Scientist: The target is ferrous iron transport protein A from a Chloroflexota bacterium: MVSLPPELAAKVEHAPNAPVDLIVRVKDDPSAHVHELESLGWIVRRTFSLTPSVAIKGPASASLALANKNWVLAIEEDKPVHTM

The starting binder is a nanobody, numbered sequentially along its chain: QVQLVESGGGPVEAGGSLRLSCAASGRTSSIFSMAWFRQAPGKEREFLSVLIWSINEASIADSVKGRFTMSRDPAKITVYLQMNGLKPEDTAVYYCAARSRIRSGSYRDLSAYDDWGQGTQVTVSS

A model of the two together, with the target as the first chain:
């Protein structure tokens, strides 16, 4: 079970239908989890093999079930690239 | 329980366009997502697209990506399938489906959906 980032946890509590874009870091092959992510209500946008992860989009409330999966290492919001 | 009614099908020439509509009624506040499927003669029902209602985000099957798009009108509780560049291979009965809660099964699977429309025929002539 992983902790949700505070901003995401606040959306789950107060804006459960807010759209979120997430990067989910996983223990193993990210493609092995695509079907399960889709069943949990996520649109899977892409997978990353270098740092095993999956980019997904869905309502904030769907994050709760995701945080309990034993194959999830971390959950972060996928934010637009910042220019420094 | 949600009732779904498709419309907008019919004959069209190859290269043409159609816009299908699916109006939902009944317990529509419970809708999590709506989808389009099609079934060509002699073939299994094929996933085309899904829209997650609360966030207005859609995913389109690779086989029709670039030609088909999905959208909604929340005031009418209606989803649309815009079909461009139609080919004879697109001839099928097109079905609307609704999933009222997150449940087992991918949104690509028939078993994910609680309610189905009766379908609308699309016939693309060469």
């Amino acid at each position: 079970m992983v902790s949700l980032p505070p901003e995401l946890a606040a959306k789950v509590e107060h804006a459960p239908n807010a759209p979120v874009d997430l990067i989910v870091r996983v223990k193993d092959d990210p493609s092995a989890h695509v079907h399960e992510l889709e069943s949990l209500g996520w649109i899977v946008r892409r997978t990353f093999s270098l740092t095993p992860s999956v980019a997904i989009k869905g309502p904030a409330s769907a994050s709760l079930a995701l945080a309990n999966k034993n194959w999830v290492l971390a959950i972060e919001e996928d934010k637009p690239v910042h220019t420094m | 329980q949600v009732q779904l009614v498709e419309s907008g099908g019919g004959p069209v020439e190859a290269g043409g366009s159609l816009r299908l509509s699916c109006a939902a009624s009944g317990r529509t506040s419970s809708i999590f997502s709506m989808a389009w499927f099609r079934q060509a003669p002699g073939k299994e029902r094929e996933f085309l697209s899904v829209l997650i209602w609360s966030i207005n985000e859609a995913s389109i099957a690779d086989s029709v990506k670039g030609r088909f798009t999905m959208s909604r009108d929340p005031a009418k509780i209606t989803v649309y399938l815009q079909m461009n560049g139609l080919k004879p291979e697109d001839t099928a009965v097109y079905y609307c489906a609704a999933r009222s809660r997150i449940r087992s099964g991918s949104y690509r699977d028939l078993s994910a959906y609680d309610d189905w429309g009766q379908g609308t025929q699309v016939t693309v002539s060469s």

How does it sit?

Colleague: Every structure and binding verdict here comes from computation, not experiment. The binder's CDR3 lies along a target helix: Ser106, Tyr107 and Arg108 make polar contacts with target Glu38, Asp109 hydrogen-bonds to His35, and Ile102 rests against Leu40. In CDR1, Phe32 covers target Gly41 and Pro59. CDR2 meets target Asn17 and strand residues including Pro19 and Ile43, with binder Glu57 forming a salt bridge to target Lys57.

Scientist: Does R103Y in CDR3 make the binder stick better?

Colleague: Yes, predicted binding improves. Arg103 only grazes target Ser39, whereas the tyrosine lies against Leu40 and its backbone hydrogen-bonds to that of Ser39. Binder Arg99 also gains a hydrogen bond to the target's Glu38 backbone. An aromatic ring probably suits the leucine better than a charged group does. This becomes the best design so far.

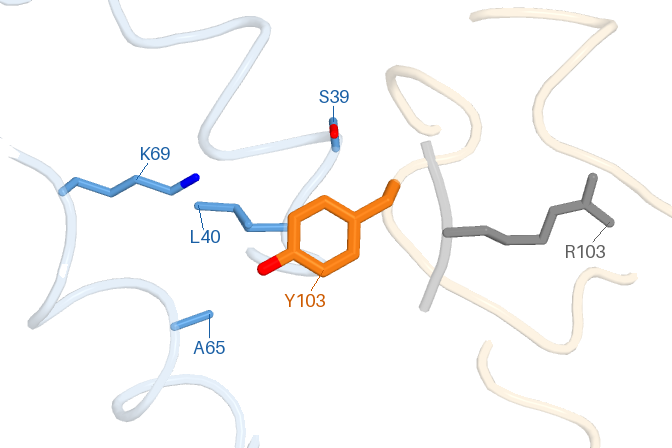
R103Y beside target Ser39, Leu40, Ala65 and Lys69, with the old side chain gray, the new one orange and target residues blue. In every panel, a dashed line is a polar contact in that particular model; the description keeps to bonds found in a majority of the models.

Scientist: Is binding worse or better with S106D added?

Colleague: Far worse, by prediction. Ser106 sits against target His35 and hydrogen-bonds to Glu38, but with aspartate the binder finds no dependable placement. Repulsion between the two carboxylates is a likely cause. Serine stays.

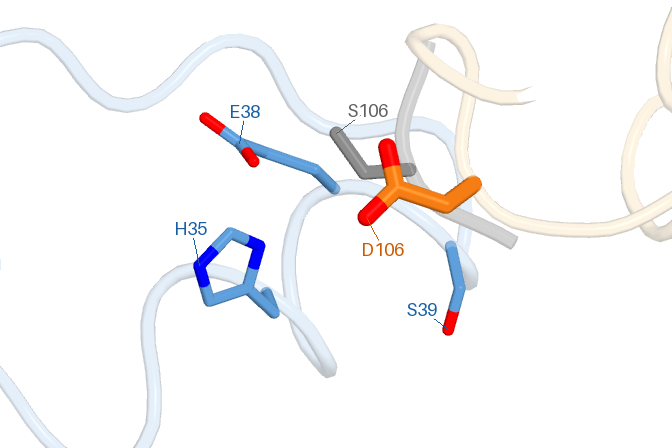
S106D with target His35, Glu38 and Ser39.

Scientist: Does A58T in CDR2 retain, exceed or fall short of the best design so far?

Colleague: It is predicted to fall short. Alanine brushes target Ile43, and threonine adds only a glancing contact with Arg45. Meanwhile, binder Arg99 loses its bond to target Glu38 and Ile102 leaves Leu40. The branched side chain may shift how the binder sits, so alanine remains.

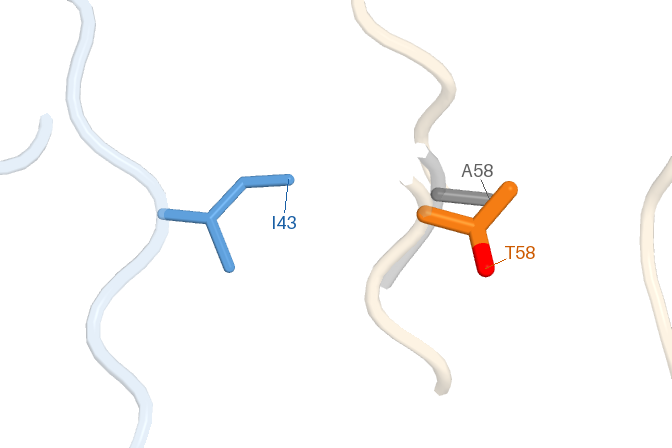
A58T next to target Ile43.

Scientist: Would you class Y107K as affinity-enhancing, affinity-reducing or neutral?

Colleague: Strongly affinity-reducing in the model. Tyr107 hydrogen-bonds to target Glu38 and lies against both it and Ile43; the lysine design has no reliable binding position. Although a positive charge might seem suited to glutamate, it apparently cannot replace the broad ring. Tyrosine is kept.

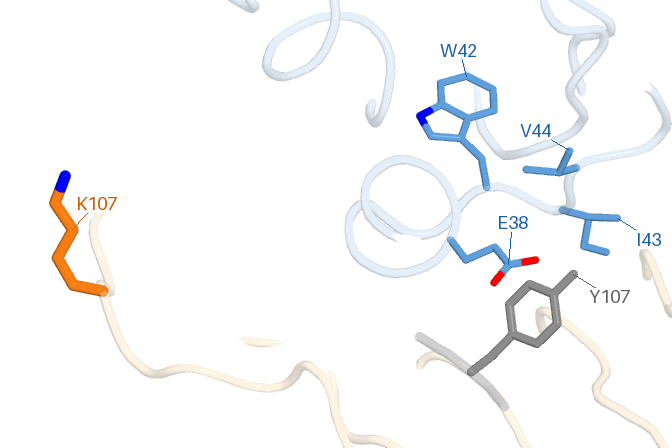
Y107K laid onto the earlier design's pose, with target Glu38, Trp42, Ile43 and Val44.

Scientist: Does R108Q help it hold on?

Colleague: No, predicted binding stays roughly where it was. The salt bridge to target Glu38 becomes a neutral hydrogen bond, which seems sufficient in this design. With nothing gained, the mutation is not carried forward.

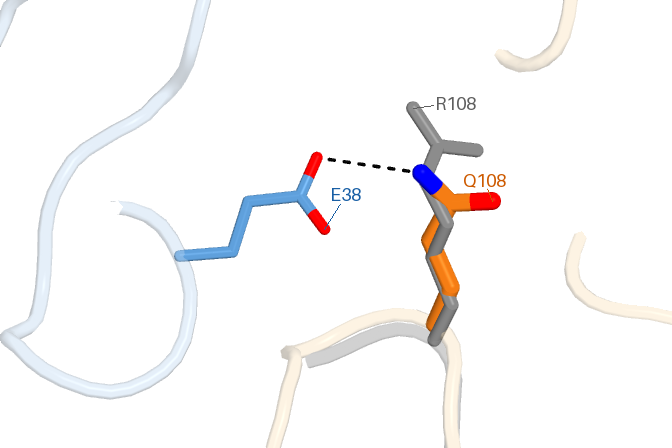
R108Q facing target Glu38.

Scientist: What about S100L in CDR3, worse or better?

Colleague: Better, the model says. Neither serine nor leucine keeps steady contact with the target, but neighbouring Arg99 gains a hydrogen bond to the backbone of target Ser39. Leucine may act indirectly by shaping the loop. It joins R103Y in the best design so far.

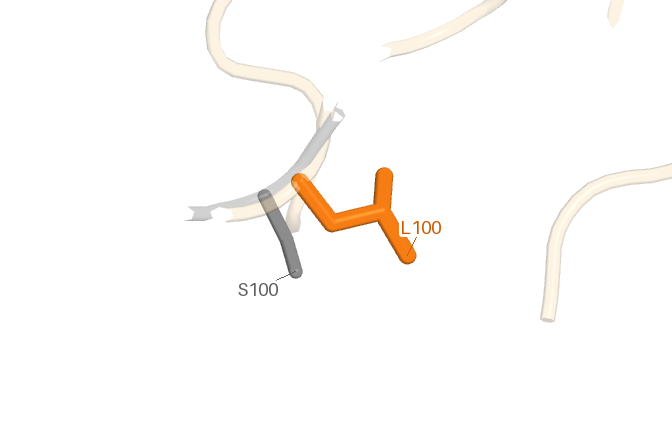
S100L, with no target residue close enough to draw.

Scientist: With Leu100 in place, how does R108Q compare with that design?

Colleague: It falls far short in predicted binding. As before, a hydrogen bond to target Glu38 replaces the salt bridge, so the contacts don't explain the different outcome. The value of that charge may depend on the rest of the loop. Arg108 stays.

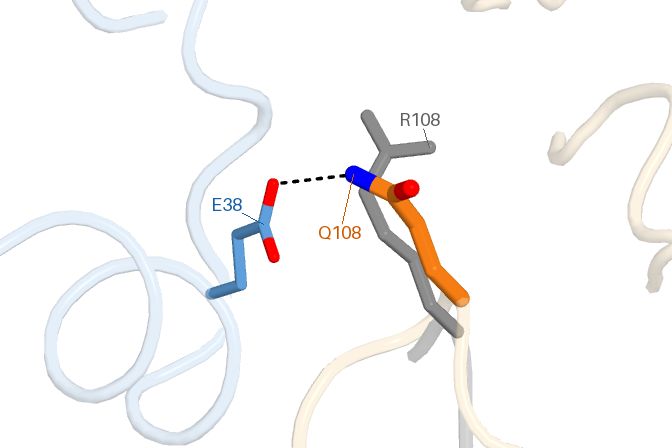
R108Q in the Leu100 design, with target Glu38.

Scientist: How would you classify I102F together with D109L?

Colleague: As sharply reducing predicted affinity. Ile102 meets target Leu40 and Asp109 hydrogen-bonds to His35, but the double mutant cannot be placed with confidence. The rigid ring may crowd the end of the helix, or leucine's inability to make that hydrogen bond may matter. Neither can be blamed alone, and both are dropped.

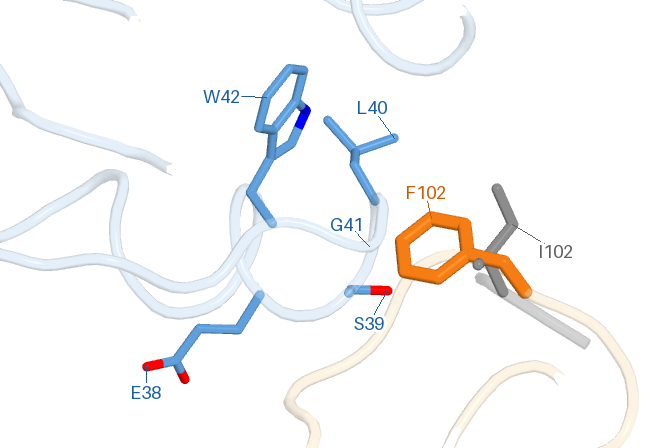
I102F laid onto the earlier design's pose, with target residues Glu38 through Trp42.

Scientist: Does pairing I102M with R108Q make it stick better?

Colleague: Yes, binding is expected to improve. Position 102 trades target Leu40 for Ser61 and Ala62 on another helix, while Gln108 hydrogen-bonds to Glu38. Binder Tyr103 now reaches target Ala65, Ser104 takes over its backbone bond to Ser39, and Asp109 releases His35. Flexible methionine may let the loop resettle. Since R108Q alone does badly in this background, methionine seems to make the difference, though its effect without glutamine is unknown. Both enter the best design so far.

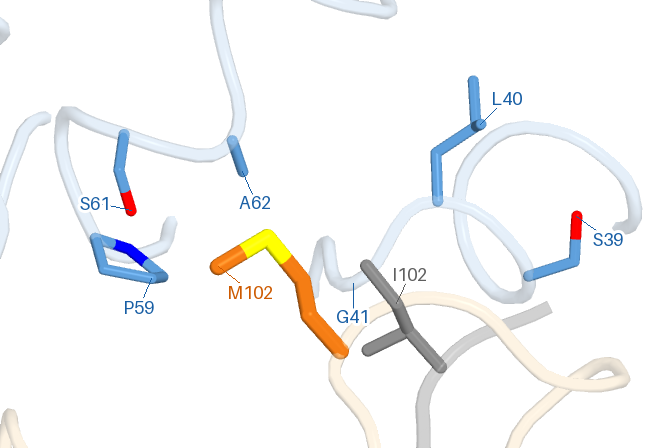
I102M among target Ser39, Leu40, Gly41, Pro59, Ser61 and Ala62.

Scientist: On that background, is A58T worse or better?

Colleague: Predicted to be worse again. Both residues only skim target Ile43, and binder Asp109 even regains its bond to His35. The contacts offer no clear reason, but threonine has now fared poorly in two settings. Alanine is retained.

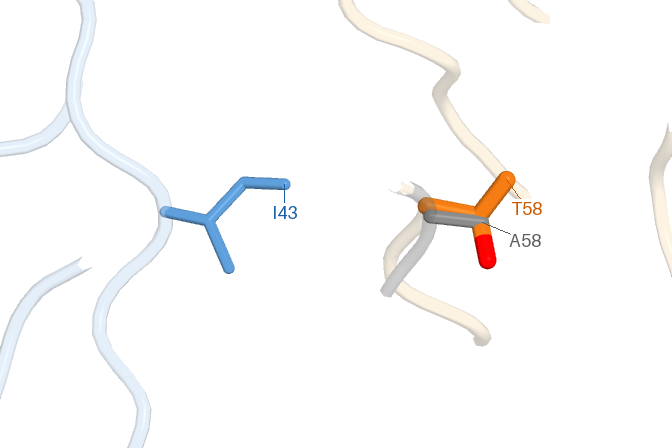
A58T in the Met102 design, beside target Ile43.

Scientist: Does R101T in CDR3 match, exceed or fall short of the best design so far?

Colleague: It falls well short in the prediction. Neither residue touches the target consistently. Binder Met102 loses target Ser61 while Asp109 recovers His35, which hardly explains so large a drop. Arginine may support the loop's shape, and it stays.

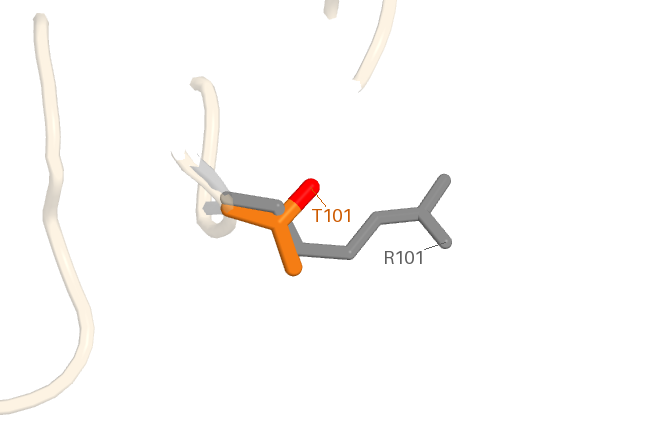
R101T, with no target residue near enough to show.

Scientist: Is S33A in CDR1 enhancing, reducing or neutral?

Colleague: It enhances computed affinity. Position 33 has no lasting target contact either way, but binder Tyr107 rearranges. It gives up its side-chain bond to target Glu38, bonds to that residue through its own backbone instead, and settles against Gly41, hydrogen-bonding to the glycine's backbone. Binder Met102 loses target Ser61. Removing the serine hydroxyl may let CDR3 seat more favourably. Ala33 goes into the best design so far.

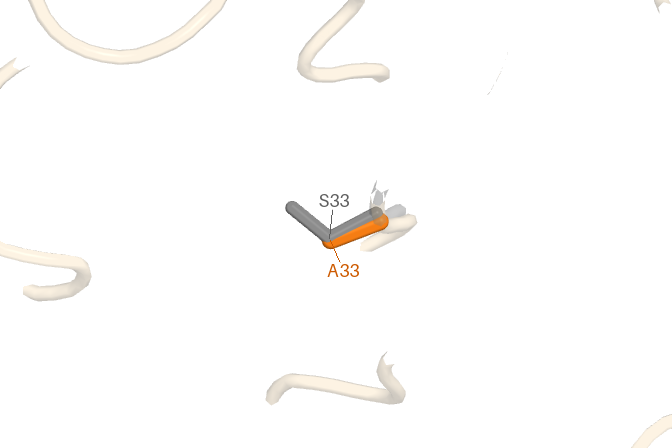
S33A, with no target residue within drawing range.

Scientist: Does restoring arginine with Y103R improve binding?

Colleague: No, it makes predicted binding much worse. Tyrosine spans target Leu40 and Ala65, whereas arginine holds no steady contact. Binder Met102 also leaves target Ala62, Ser104 loses its bond to Ser39, and Tyr107 lifts off Gly41. A new bond from binder Gly105 to target Ser39 doesn't compensate. The ring appears to anchor the loop on a nonpolar patch, so it stays.

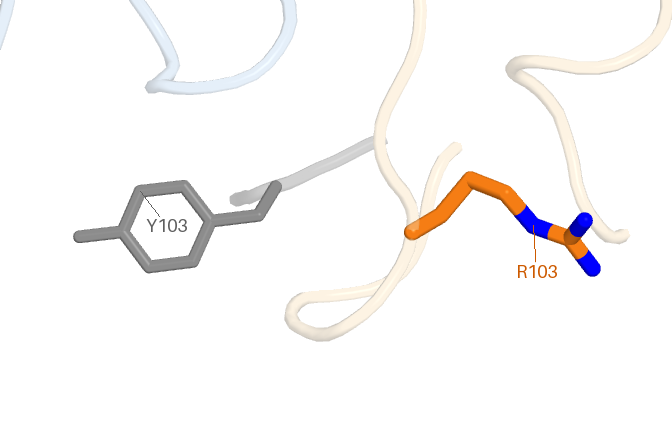
Y103R, with the old binder laid onto the new pose and no target residue close enough to draw.

Scientist: Is the binder worse or better off with F32M?

Colleague: Much worse off, according to the model. Phe32 covers target Gly41 and Pro59, and with methionine no trustworthy arrangement emerges. A flat ring can lie snugly over glycine and proline, and a flexible chain probably cannot reproduce that fit despite being hydrophobic. Phenylalanine remains.

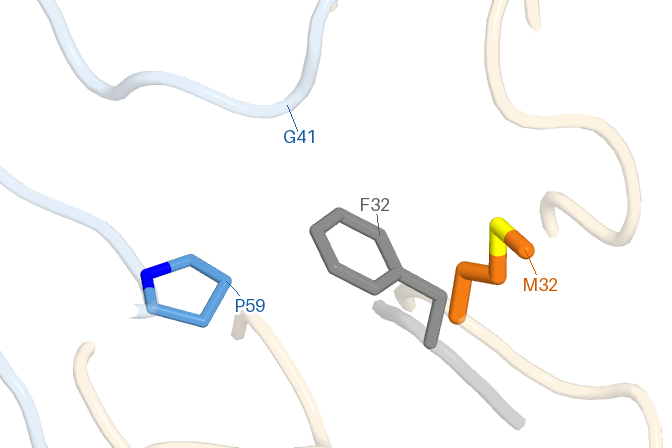
F32M with target Gly41 and Pro59.

Scientist: Where do E57I and Y107F together stand against the best design so far?

Colleague: They are predicted to fall short. Binder Ile57 touches target Ile43 and Lys57 but cannot form the salt bridge. Phe107 keeps the backbone bond to target Glu38 and most of the ring contacts, but loses Trp42 and, lacking a hydroxyl, the hydrogen bond to Gly41. Either polar loss could be responsible, and neither mutation is kept.

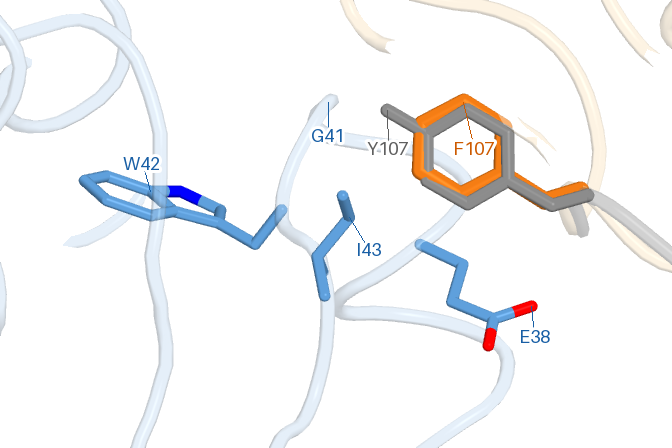
Y107F with target Glu38, Gly41, Trp42 and Ile43.

Scientist: Which class does R99W in CDR3 belong in?

Colleague: Affinity-reducing, and by a wide predicted margin. Arg99 hydrogen-bonds to the backbones of target Glu38 and Ser39, whereas the tryptophan design has no convincing docked position. Exposed carbonyls near a helix end suit arginine's positive charge and multiple donors, which a bulky indole probably cannot mimic. Arginine stays.

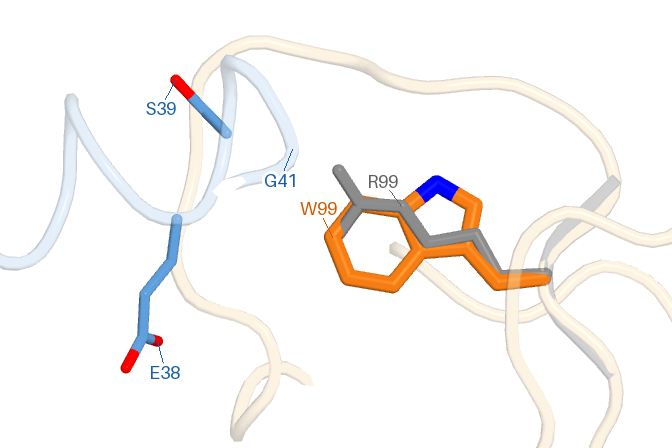
R99W laid onto the earlier design's pose, with target Glu38, Ser39 and Gly41.

Scientist: Does S54W in CDR2 give a tighter grip?

Colleague: No, modelled binding is worse. Tryptophan keeps serine's contact with target Asn17 and adds Pro59, while binder Ile55 gains target Lys57. Those additions don't explain the decline, though the large ring may fit awkwardly beside the polar asparagine. Serine is kept.

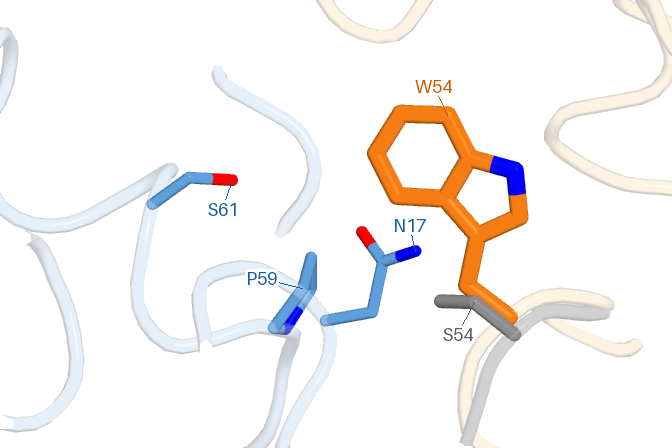
S54W near target Asn17, Pro59 and Ser61.

Scientist: Which design comes out best overall?

Colleague: The one carrying S33A, S100L, I102M, R103Y and R108Q. It is predicted to bind far better than the start, with a confidently modelled interface: QVQLVESGGGPVEAGGSLRLSCAASGRTSSIFAMAWFRQAPGKEREFLSVLIWSINEASIADSVKGRFTMSRDPAKITVYLQMNGLKPEDTAVYYCAARLRMYSGSYQDLSAYDDWGQGTQVTVSS

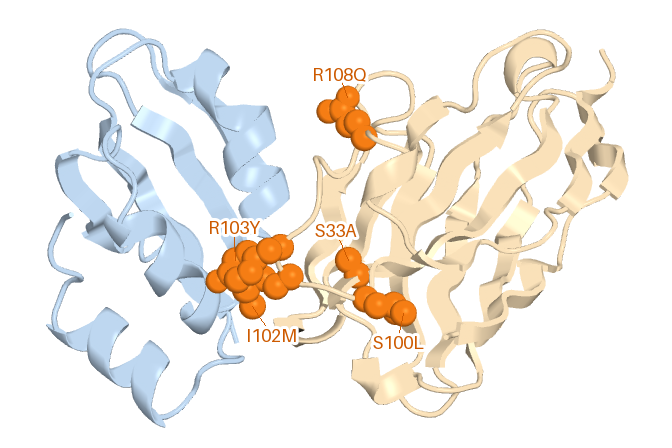
The whole final complex, with the target pale blue, the binder pale orange and side chains that differ from the start shown as orange spheres.

Scientist: So what does this target want from a binder?

Colleague: The predictions favour a CDR3 that grips the target's helix end and adjoining loop, from Glu38 to Trp42, largely through backbone hydrogen bonds. On the binder, that means arginine at 99, a small neutral hydroxyl at 106 and tyrosine at 107, supported by the backbones of Met102 and Ser104.

They also favour aromatic rings on nonpolar surfaces: binder Phe32 over target Gly41 and Pro59, and Tyr103 over Leu40 and Ala65, with flexible Met102 reaching Ala62. In CDR2, the favoured design keeps Ile52 against target Ile43, Ile55 against Pro19 and Pro59, and Glu57 paired with Lys57. Binder Ala33, Leu100 and Arg101 seem to help without steady target contact.

The predictions argue against an acid at binder position 106, a positive charge replacing the ring at 103 or 107, methionine at 32, tryptophan at 54 or 99, and threonine at 58 or 101. Glutamine at 108 depends on its setting, and is favoured only alongside Met102.